Substitutions in an antibody Fv directed at the heme-degrading monooxygenase HmoA

The target was this sequence from Trichococcus HmoA: MFIQARKLSIARGFSEAAVNKFKTSTLLPQQPGFDSIETYLRSVNKESEEVLVLIKWDTKKDWQNWEKSDVHKAGHRIKKERPEYILGMEMSYYESF

The starting Fv had these heavy-chain and light-chain sequences: VH: QVQLVQSGAEVKKPGESVKVSCKASGYIYDTFLMHWVRQAPGQGLEWMGWIELLLGLTQYNEKFKGRVTITADKSTSTAYMELSSLRSEDTAVYYCARKSNGKLYWGQGTTVTVSS VL: DIQMTQSPSSLSASVGDRVTITCKASQNIDNKLAWYQQKPGKAPKLLISSASYLQSGVPSRFSGSGSGTDFTLTISSLQPEDFATYFCQQRLDTSLTFGQGTKVEIK

Predicted complex (target, then binder):
Amino acid sequence: MFIQARKLSIARGFSEAAVNKFKTSTLLPQQPGFDSIETYLRSVNKESEEVLVLIKWDTKKDWQNWEKSDVHKAGHRIKKERPEYILGMEMSYYESF
Amino acid sequence: QVQLVQSGAEVKKPGESVKVSCKASGYIYDTFLMHWVRQAPGQGLEWMGWIELLLGLTQYNEKFKGRVTITADKSTSTAYMELSSLRSEDTAVYYCARKSNGKLYWGQGTTVTVSS
Amino acid sequence: DIQMTQSPSSLSASVGDRVTITCKASQNIDNKLAWYQQKPGKAPKLLISSASYLQSGVPSRFSGSGSGTDFTLTISSLQPEDFATYFCQQRLDTSLTFGQGTKVEIK
């Protein structure tokens, strides 16, 4: 199992909007080795929330193949405009052991 | 723990349709594949297709030649499989199965009997 | 489409016997193969993933081997609870293609 973790800092009240925008992508469920996406919410303070998105893959190679695909690169062009309610994003990677 | 609860057994006549439901426990914001798999008496497991419940994306086994329709109701986290133009050879146990964490989590199965 | 062919379709064995079941894929699937055990009236249970990775709680008498197109499930010493039907499944793509199954019966 290989996991790409996206930690999003979100303006309070906008976490559902952020999650819905991410999940409107139709590309991931069709990718070889795609497992699932899990989403978690944490309240941080009066002005912000945190959304943790775990994109799970059967293997690291499956994730590498997705990262290098023409389909994924085309999706990056569409996603360059960040909504104002997304205050920041951190990326982390995990392997099951 | 993930739980999948399917609708009850059905008896049908040739030429009719059947619609089987599968309710998933869990949060509506997760993305996963819900598979439909059937098993005729004494036979192997046959994959029918999958749906991603939140977005409604589907992929089908071409062997069913458009007889299968897989849908979802995201407000209730329920997937549906409809098989039309039933034949006696469609008599089987129909399973839903969720792929998550490298595993398949299976429903209890729904027996569909097609007889004249 | 990937085809999965198991052999034998059935076998009879005694407690303590070594049992070998084979699975052949119609194309190279690397190590992306799983083995399942199914008992009557129950959903399949995962035994082995990635051709040879034994699942937690599965007895060590079960082992898997192979890569590419040819795969083997071995039960080193058959126990009474092992009488069941066994299926292989390819995991190369998002479809779930199963072998036809091998029924292991008491002799």
């Amino acid at each position: 199992m290989f996991i790409q973790a996206r930690k999003l800092s979100i303006a309070r009240g906008f976490s559902e909007a952020a999650v819905n925008k991410f999940k409107t992508s139709t590309l991931l469920p069709q990718q070889p080795g795609f497992d699932s996406i899990e989403t978690y919410l944490r309240s941080v303070n009066k002005e912000s929330e945190e959304v943790l998105v775990l994109i799970k893959w059967d293997t690291k190679k499956d994730w590498q193949n997705w990262e290098k695909s023409d389909v994924h690169k085309a999706g990056h062009r569409i996603k360059k405009e960040r909504p104002e309610y997304i205050l920041g994003m951190e990326m982390s990677y995990y392997e099951s052991f | 723990q993930v739980q999948l609860v399917q609708s009850g057994a059905e008896v049908k006549k040739p030429g009719e349709s059947v619609k089987v439901s599968c309710k998933a426990s869990g949060y509506i914001y997760d993305t996963f594949l819900m598979h439909w798999v059937r098993q005729a008496p004494g036979q192997g497991l046959e994959w029918m297709g999958w749906i991603e419940l939140l977005l409604g994306l589907t992929q089908y086994n071409e062997k069913f030649k458009g007889r299968v329709t897989i849908t979802a109701d995201k407000s209730t986290s329920t997937a549906y499989m409809e098989l039309s133009s039933l034949r006696s050879e469609d008599t089987a146990v129909y399973y839903c199965a969720r792929k998550s964490n490298g595993k398949l989590y299976w429903g209890q199965g729904t027996t569909v009997t097609v007889s004249s | 489409d990937i085809q999965m062919t198991q052999s034998p379709s059935s076998l009879s064995a005694s407690v303590g016997d070594r049992v070998t079941i084979t699975c052949k894929a119609s194309q190279n699937i690397d190590n992306k193969l799983a083995w399942y055990q199914q008992k009557p009236g129950k959903a399949p249970k995962l035994l082995i993933s990635s051709a040879s990775y034994l699942q937690s709680g599965v007895p060590s008498r079960f082992s898997g081997s192979g890569s590419g197109t040819d795969f083997t499930l071995t039960i080193s010493s058959l126990q009474p609870e092992d009488f069941a039907t066994y299926f292989c499944q390819q995991r190369l793509d998002t479809s779930l293609t199963f072998g036809q199954g091998t029924k292991v019966e008491i002799k």

The site on the target comprised helical residues including Val19, Lys23, Pro29, Gln30 and Asp62, a strand running from Asp35 to Thr39, Lys56 on another strand, and loop residues such as Phe34, Asp58 and Thr59. The heavy-chain loops supplied most of the starting contacts. Residues are numbered sequentially along each chain, rather than by an antibody convention.

All structures and binding effects were computed with a model, and none was measured. Each variant was compared with its parent, the best design up to that point.

Variant 1, heavy-chain p.Thr31Ile/p.Leu54Phe, was predicted to strengthen binding. Thr31 in CDR-H1 had hydrogen-bonded to target Lys23. Isoleucine packed against that lysine instead, while keeping the packing and main-chain hydrogen bond with target Ile37. In CDR-H2, Phe54 lay against the same lysine, as leucine had. Lysine has a long hydrocarbon stem, which the two larger side chains may have covered better. The pair was carried forward.

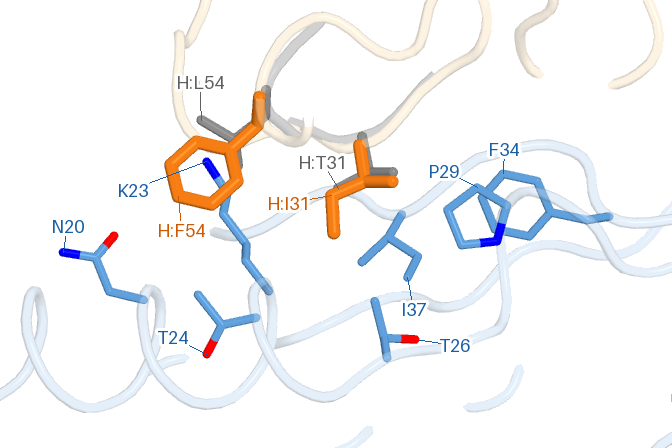
Heavy-chain p.Thr31Ile/p.Leu54Phe near target Lys23 and Ile37, with old side chains in gray, new ones in orange and target residues in blue. These views use one predicted model apiece and draw its polar contacts as dashes; the text follows the consensus of the predictions, so the two can differ.

Variant 2, heavy-chain p.Tyr29Asn/p.Phe32Lys, left predicted binding about the same. In CDR-H1, Asn29 gave up the tyrosine's packing against target Val19. Lys32, replacing a phenylalanine that only grazed the target, reached target Ser36 and formed a salt bridge with Glu38. The loss and gain may have canceled, and the parent was retained.

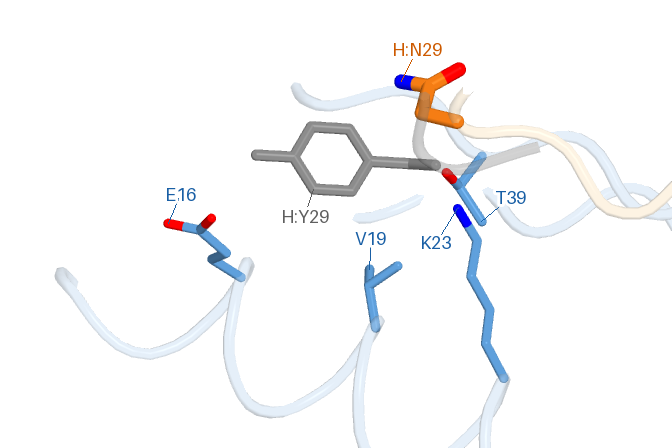
Heavy-chain p.Tyr29Asn near target Glu16, Val19, Lys23 and Thr39.

Variant 3, heavy-chain p.Asp30Asn/p.Phe32Tyr, was about as likely to bind as the parent, by the model. Asn30 removed a negative charge beside target Glu38 and preserved a hydrogen bond to the main chain of target Thr39. Tyr32 hardly reached target Ser36, much like phenylalanine. Relieving the repulsion brought no evident benefit here, and the pair was set aside.

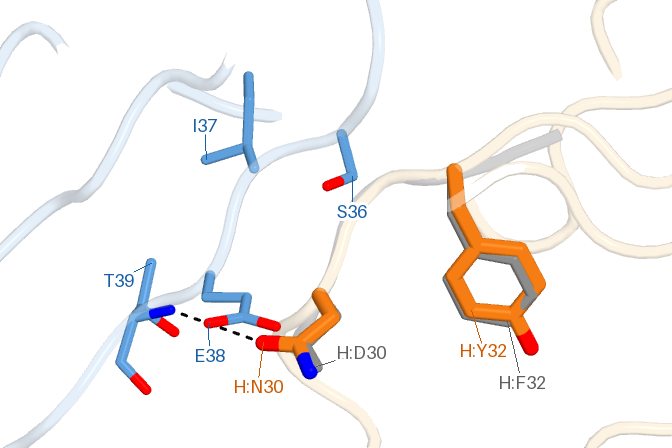
Heavy-chain p.Asp30Asn/p.Phe32Tyr beside target Ser36 to Thr39.

Variant 4 combined heavy-chain p.Leu55Ile/p.Leu57Ser with light-chain p.Lys32Arg and gave a predicted gain. In CDR-H2, Ile55 extended the leucine's packing from target Thr24 to Thr26, and Ser57 hydrogen-bonded to target Gln30, which leucine had only brushed. In CDR-L1, Arg32 kept the salt bridge to target Asp62 and added a hydrogen bond to target Thr59, as a guanidinium group with several donors can. Any of these could have contributed, and all three entered the parent.

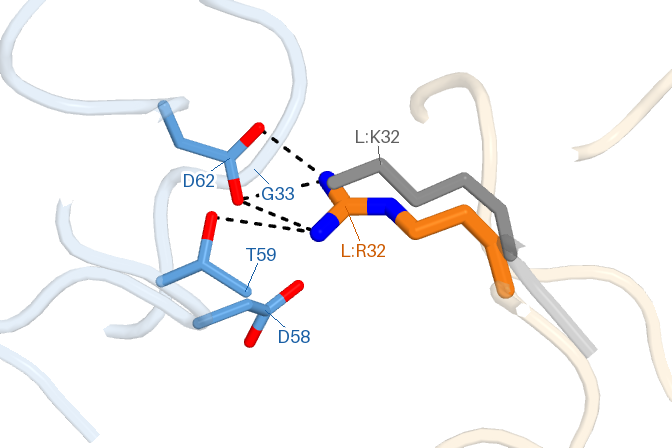
Light-chain p.Lys32Arg near target Asp58, Thr59 and Asp62.

Variant 5, heavy-chain p.Tyr29Asn/p.Asp30Thr/p.Phe54Leu, was a poorer predicted binder. Asn29 bonded to target Thr39 through its main chain but no longer covered target Val19. Thr30 scarcely met target Glu38, against which aspartate had packed, and Leu54 offered target Lys23 a smaller surface. Heavy-chain Ile28 and Ser57 also lost hydrogen bonds. Thinner packing plausibly explained the decline, and the parent stood.

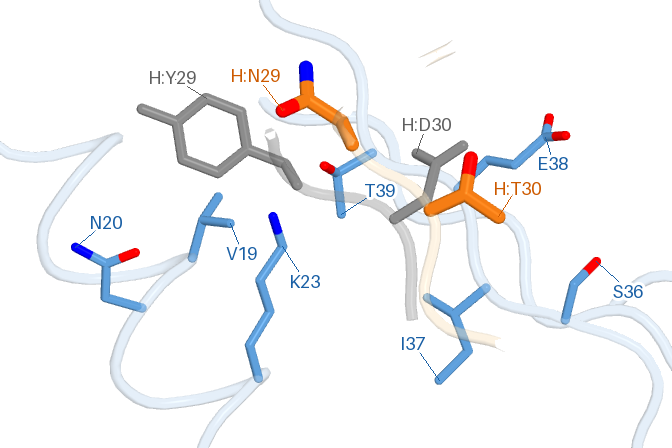
Heavy-chain p.Tyr29Asn/p.Asp30Thr near target Val19, Lys23, Glu38 and Thr39.

Variant 6, heavy-chain p.Ile31Val/p.Phe54Leu/p.Asn101Asp, was predicted to weaken binding. Valine, one carbon shorter than isoleucine, still met target Lys23 and Ile37 but no longer reached Phe22 or Pro29. Leu54 remained against target Lys23. In CDR-H3, Asp101 turned a hydrogen bond with target Lys56 into a salt bridge, at the price of placing negative charge near target Asp35 and Glu38. Either the reduced bulk or the charge could have been responsible, and nothing was kept.

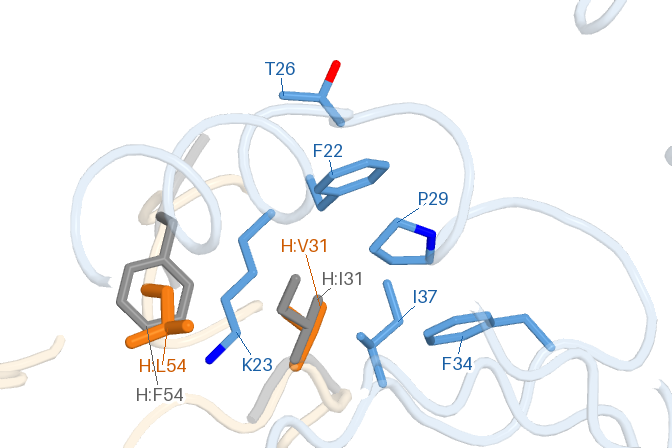
Heavy-chain p.Ile31Val/p.Phe54Leu near target Phe22, Lys23, Pro29 and Ile37.

Variant 7, heavy-chain p.Tyr29Asn/p.Phe54Leu, was less likely to bind, by the model. Asn29 gained hydrogen bonds to target Lys23 but left Val19, while heavy-chain Leu33 and Trp50 lost their packing against target Pro29 and Gln30. Because Asn29 had been tolerated in variant 2, the missing ring at heavy-chain position 54 was the stronger suspect, although Lys32 might have masked a cost in that earlier variant. The parent was unchanged.

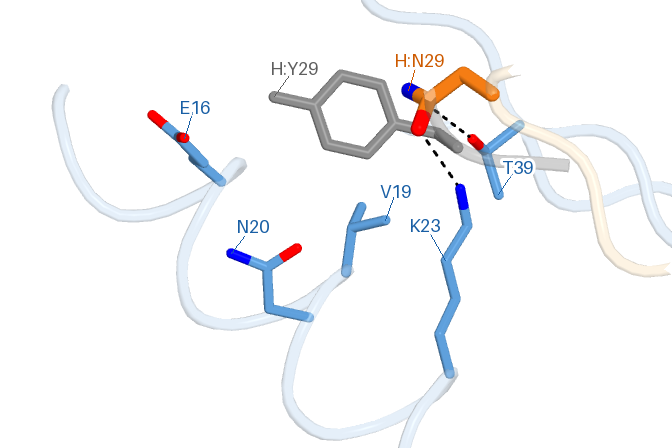
Heavy-chain p.Tyr29Asn near target Val19, Asn20, Lys23 and Thr39.

Variant 8, heavy-chain p.Ser100His/p.Asn101Ile, produced a large predicted loss and was discarded. The model could not place this Fv reliably, so only the old contacts offered clues. In CDR-H3, Ser100 had lain lightly against the target strand, and Asn101 had hydrogen-bonded to target Lys56 and, through its main chain, to target Asp35. Isoleucine has no polar side-chain group and probably suited these charged neighbors poorly, though the bulkier histidine may also have interfered.

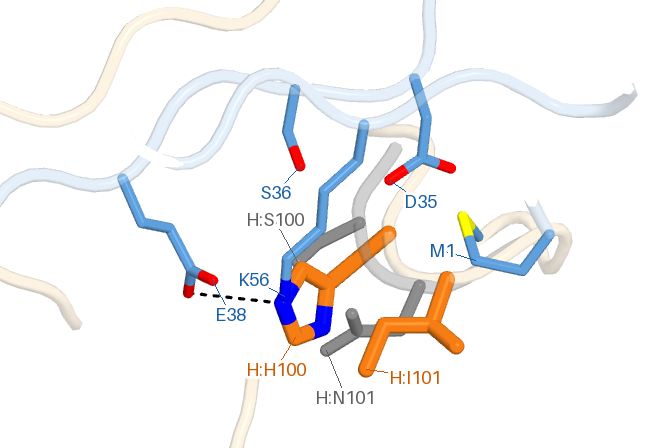
Heavy-chain p.Ser100His/p.Asn101Ile with target Asp35, Ser36, Glu38 and Lys56.

Variant 9 joined heavy-chain p.Gly102Asp to light-chain p.Arg32Lys/p.Leu92Asn and was far less likely to bind, by the model. No dependable bound structure emerged. Light-chain Lys32 had been accommodated in earlier parents, and light-chain Leu92 had made only marginal contact with target Pro32. Suspicion therefore fell on heavy-chain Gly102, whose main chain bonded to target Asp35, so that an aspartate would add both bulk and like charge. The variant was dropped.

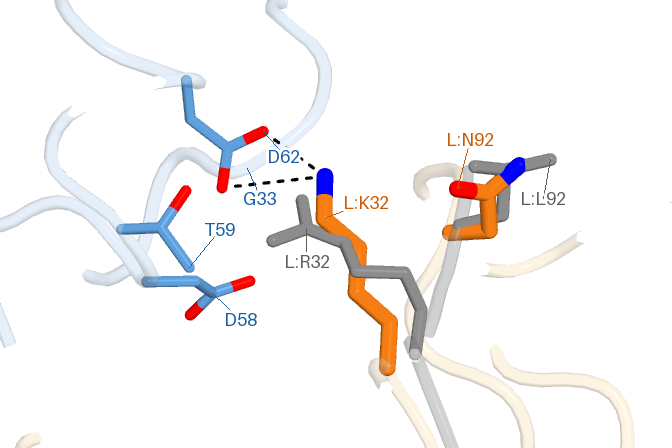
Light-chain p.Arg32Lys/p.Leu92Asn, with target Gly33, Asp58, Thr59 and Asp62 shown.

Variant 10, heavy-chain p.Asp30Ile/p.Leu33Ile, was a much poorer predicted binder. Both CDR-H1 positions kept their packing partners, target Glu38 and Pro29 respectively, and the charge repulsion at position 30 disappeared. However, heavy-chain Ile28 and Lys99 lost hydrogen bonds to target Lys23 and Phe34. Two side chains branched close to the main chain may have shifted the loop, but the contacts did not fully explain so large an effect. Neither substitution was adopted.

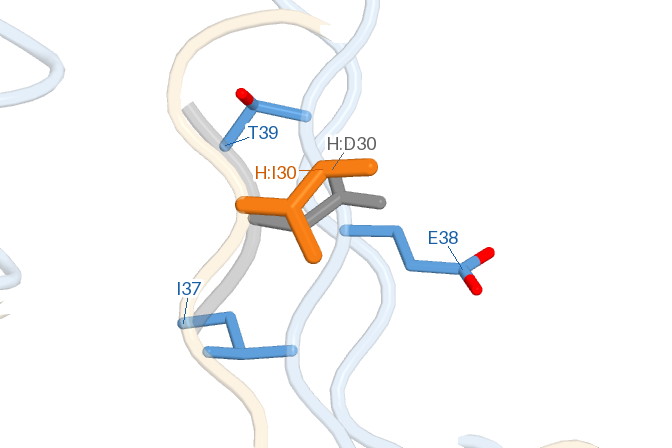
Heavy-chain p.Asp30Ile beside target Ile37, Glu38 and Thr39.

Variant 11, heavy-chain p.Ser100Gln with light-chain p.Asp93Leu, was a better predicted binder. Serine had only skimmed the target strand, whereas the longer glutamine hydrogen-bonded to target Glu38. Light-chain position 93, in CDR-L3, made no consistent target contact before or after. The new bond was the visible explanation, although an indirect effect of removing the light-chain charge could not be excluded. This variant became the parent.

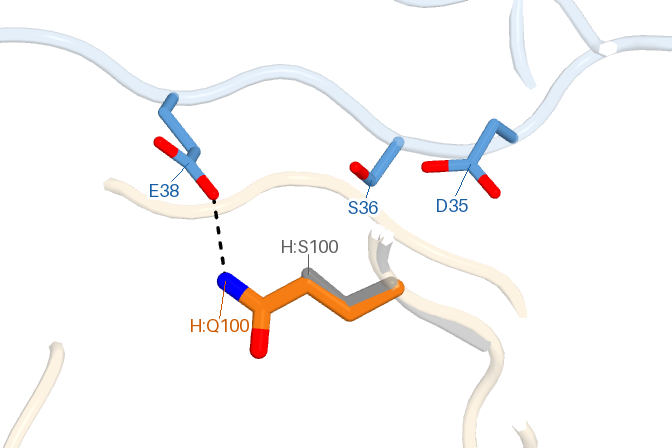
Heavy-chain p.Ser100Gln near target Asp35, Ser36 and Glu38.

Variant 12, heavy-chain p.Asp30Asn/p.Phe32Tyr, was more likely to bind, by the model. Asn30 removed the like charge beside target Glu38 and hydrogen-bonded to the main chain of target Thr39. Tyr32 now packed against target Ser36 and Glu38 and hydrogen-bonded to the glutamate, where phenylalanine had made almost no contact. The same pair had been neutral in variant 3, so the intervening substitutions had perhaps brought the tyrosine within reach. Both changes were kept.

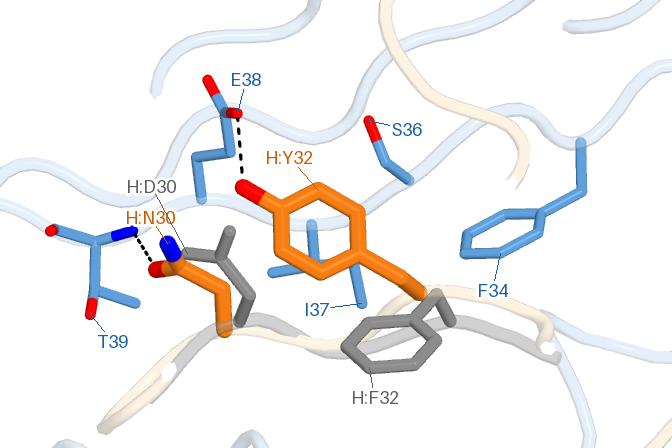
Heavy-chain p.Asp30Asn/p.Phe32Tyr along target Phe34 and Ser36 to Thr39.

Variant 13, heavy-chain p.Tyr32Phe/p.Phe54Leu, was predicted to weaken binding sharply. Phe32 packed as tyrosine had but, lacking the hydroxyl, could not bond to target Glu38. Leu54 touched target Lys23 without reaching Thr24 as the ring had, and heavy-chain Lys74 came unfavorably close to target Lys23. The result suggested that the hydroxyl, the ring or both were important, and the parent kept them.

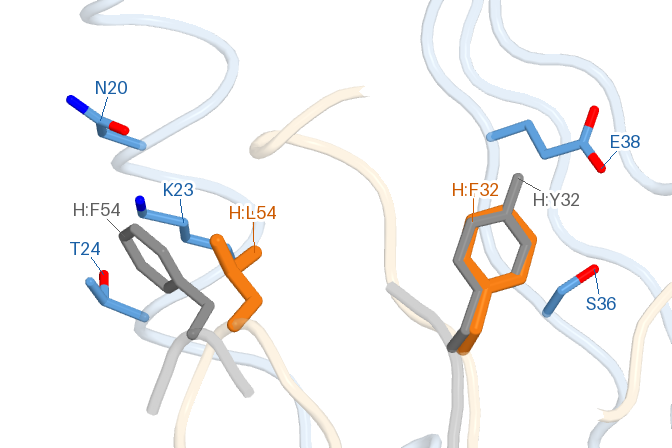
Heavy-chain p.Tyr32Phe/p.Phe54Leu near target Lys23, Thr24, Ser36 and Glu38.

Variant 14, heavy-chain p.Asn30Val/p.Asn101Ile, gave a steep predicted loss and was not retained. The model found no convincing bound arrangement. The two asparagines had hydrogen-bonded to target Thr39 and Lys56 respectively, and neither nonpolar side chain could do so. The outcome echoed variants 8 and 10, suggesting that branched hydrophobic residues were ill suited to these polar surroundings.

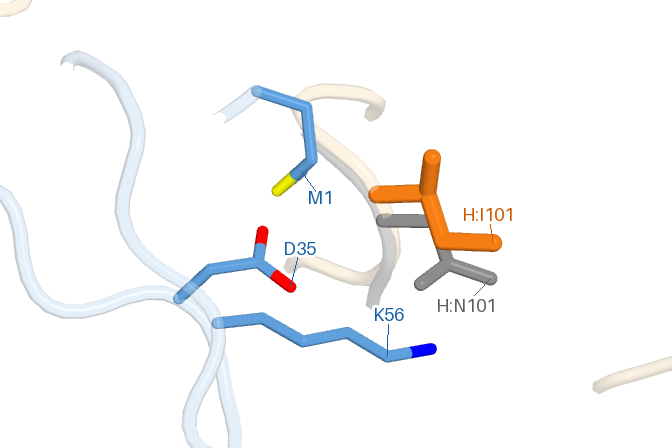
Heavy-chain p.Asn101Ile with target Met1, Asp35 and Lys56.

Variant 15, heavy-chain p.Glu52Arg/p.Gly102Ser, was a far poorer predicted binder. In CDR-H2, Arg52 kept the packing against target Pro29 and added a bond to its main chain. Ser102 kept the main-chain bond to target Asp35 and added one to Asp58. Meanwhile, heavy-chain Leu33 lost contact with target Pro29, and light-chain Arg32 with target Thr59. The larger side chains may have displaced their neighbors, though the contacts left the size of the loss unexplained. The parent stayed in place.

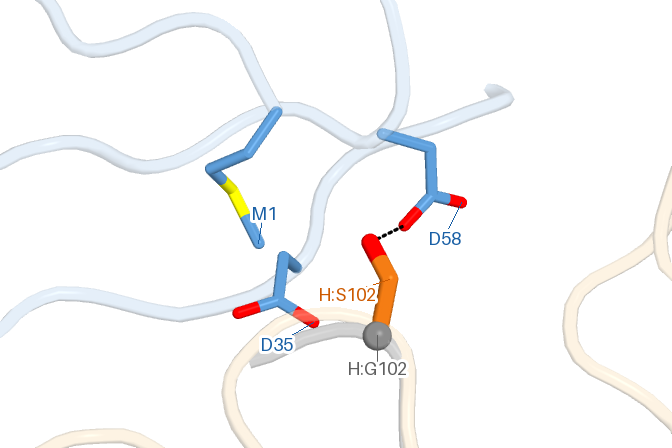
Heavy-chain p.Gly102Ser near target Met1, Asp35 and Asp58.

Variant 16, heavy-chain p.Asn101Asp with light-chain p.Asn31Asp, made no appreciable difference to predicted binding. Asp101 again formed a salt bridge with target Lys56 while approaching target Asp35 and Glu38, so attraction and repulsion may have balanced. Light-chain position 31 had no stable target contact in either form. The variant was not adopted, but it suggested that the loss in variant 6 owed more to the smaller hydrophobic side chains than to Asp101.

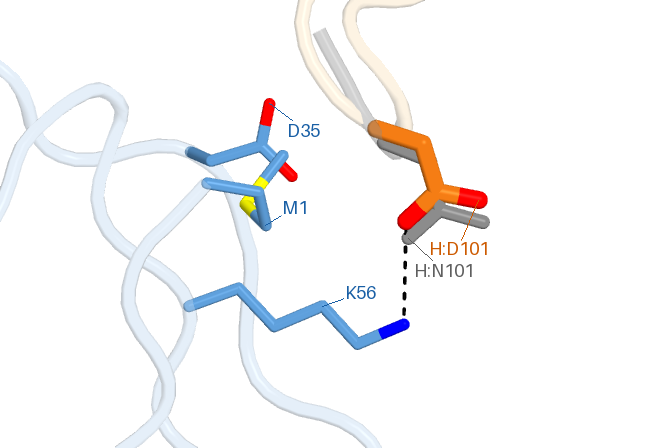
Heavy-chain p.Asn101Asp near target Met1, Asp35 and Lys56.

Variant 17, heavy-chain p.Asn30Asp/p.Trp50His, resulted in a predicted loss. Asp30 restored the like charge beside target Glu38 and lost the bond to target Thr39, while heavy-chain Tyr32 lost its bond to that glutamate. In CDR-H2, the smaller His50 did not maintain the tryptophan's packing against target Pro29 and Gln30. Both substitutions plausibly contributed, and neither was kept.

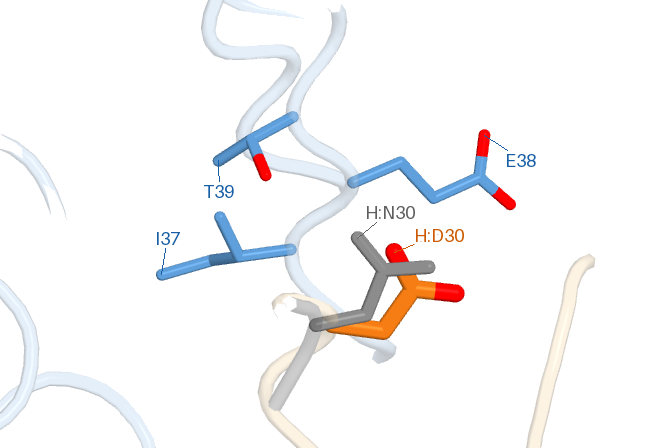
Heavy-chain p.Asn30Asp beside target Ile37, Glu38 and Thr39.

The best design overall was variant 12, with these sequences: VH: QVQLVQSGAEVKKPGESVKVSCKASGYIYNIYLMHWVRQAPGQGLEWMGWIELFIGSTQYNEKFKGRVTITADKSTSTAYMELSSLRSEDTAVYYCARKQNGKLYWGQGTTVTVSS VL: DIQMTQSPSSLSASVGDRVTITCKASQNIDNRLAWYQQKPGKAPKLLISSASYLQSGVPSRFSGSGSGTDFTLTISSLQPEDFATYFCQQRLLTSLTFGQGTKVEIK

It carried heavy-chain p.Asp30Asn/p.Thr31Ile/p.Phe32Tyr/p.Leu54Phe/p.Leu55Ile/p.Leu57Ser/p.Ser100Gln and light-chain p.Lys32Arg/p.Asp93Leu. It was a far better predicted binder than the starting Fv, although confidence in its modelled interface was moderate. The hydrogen bonds first seen for heavy-chain Ser57 and Gln100 were not among its principal contacts.

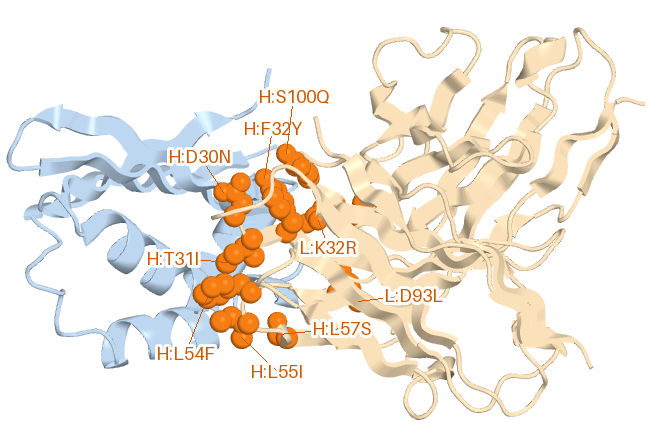
The final complex, with the target in pale blue, the Fv in pale orange and side chains that differ from the start as orange spheres.

Since substitutions were never tested singly, preferences at individual positions remained inferences. The predictions favored substantial hydrophobic side chains over the target surface formed by Lys23, Thr24, Pro29, Gln30, Phe34 and Ile37, supplied by heavy-chain Ile31, Leu33, Trp50, Phe54 and Ile55. Along the acidic target strand they favored neutral hydrogen-bonding groups, with heavy-chain Asn30 and Tyr32 beside Glu38 and Asn101 reaching Lys56, where aspartate was also tolerated. Heavy-chain Ile31, Asn101 and Gly102 anchored this strand through main-chain bonds, while heavy-chain Lys99 and light-chain Arg32 supplied positive charge to target Asp58 and Asp62.

The predictions disfavored variants that shrank heavy-chain Ile31, Trp50 or Phe54, placed branched hydrophobic residues at heavy-chain positions 30 or 101, or gave Gly102 a side chain. Once heavy-chain Tyr32 had engaged target Glu38, they also disfavored variants that removed its hydroxyl or returned an acid to heavy-chain position 30.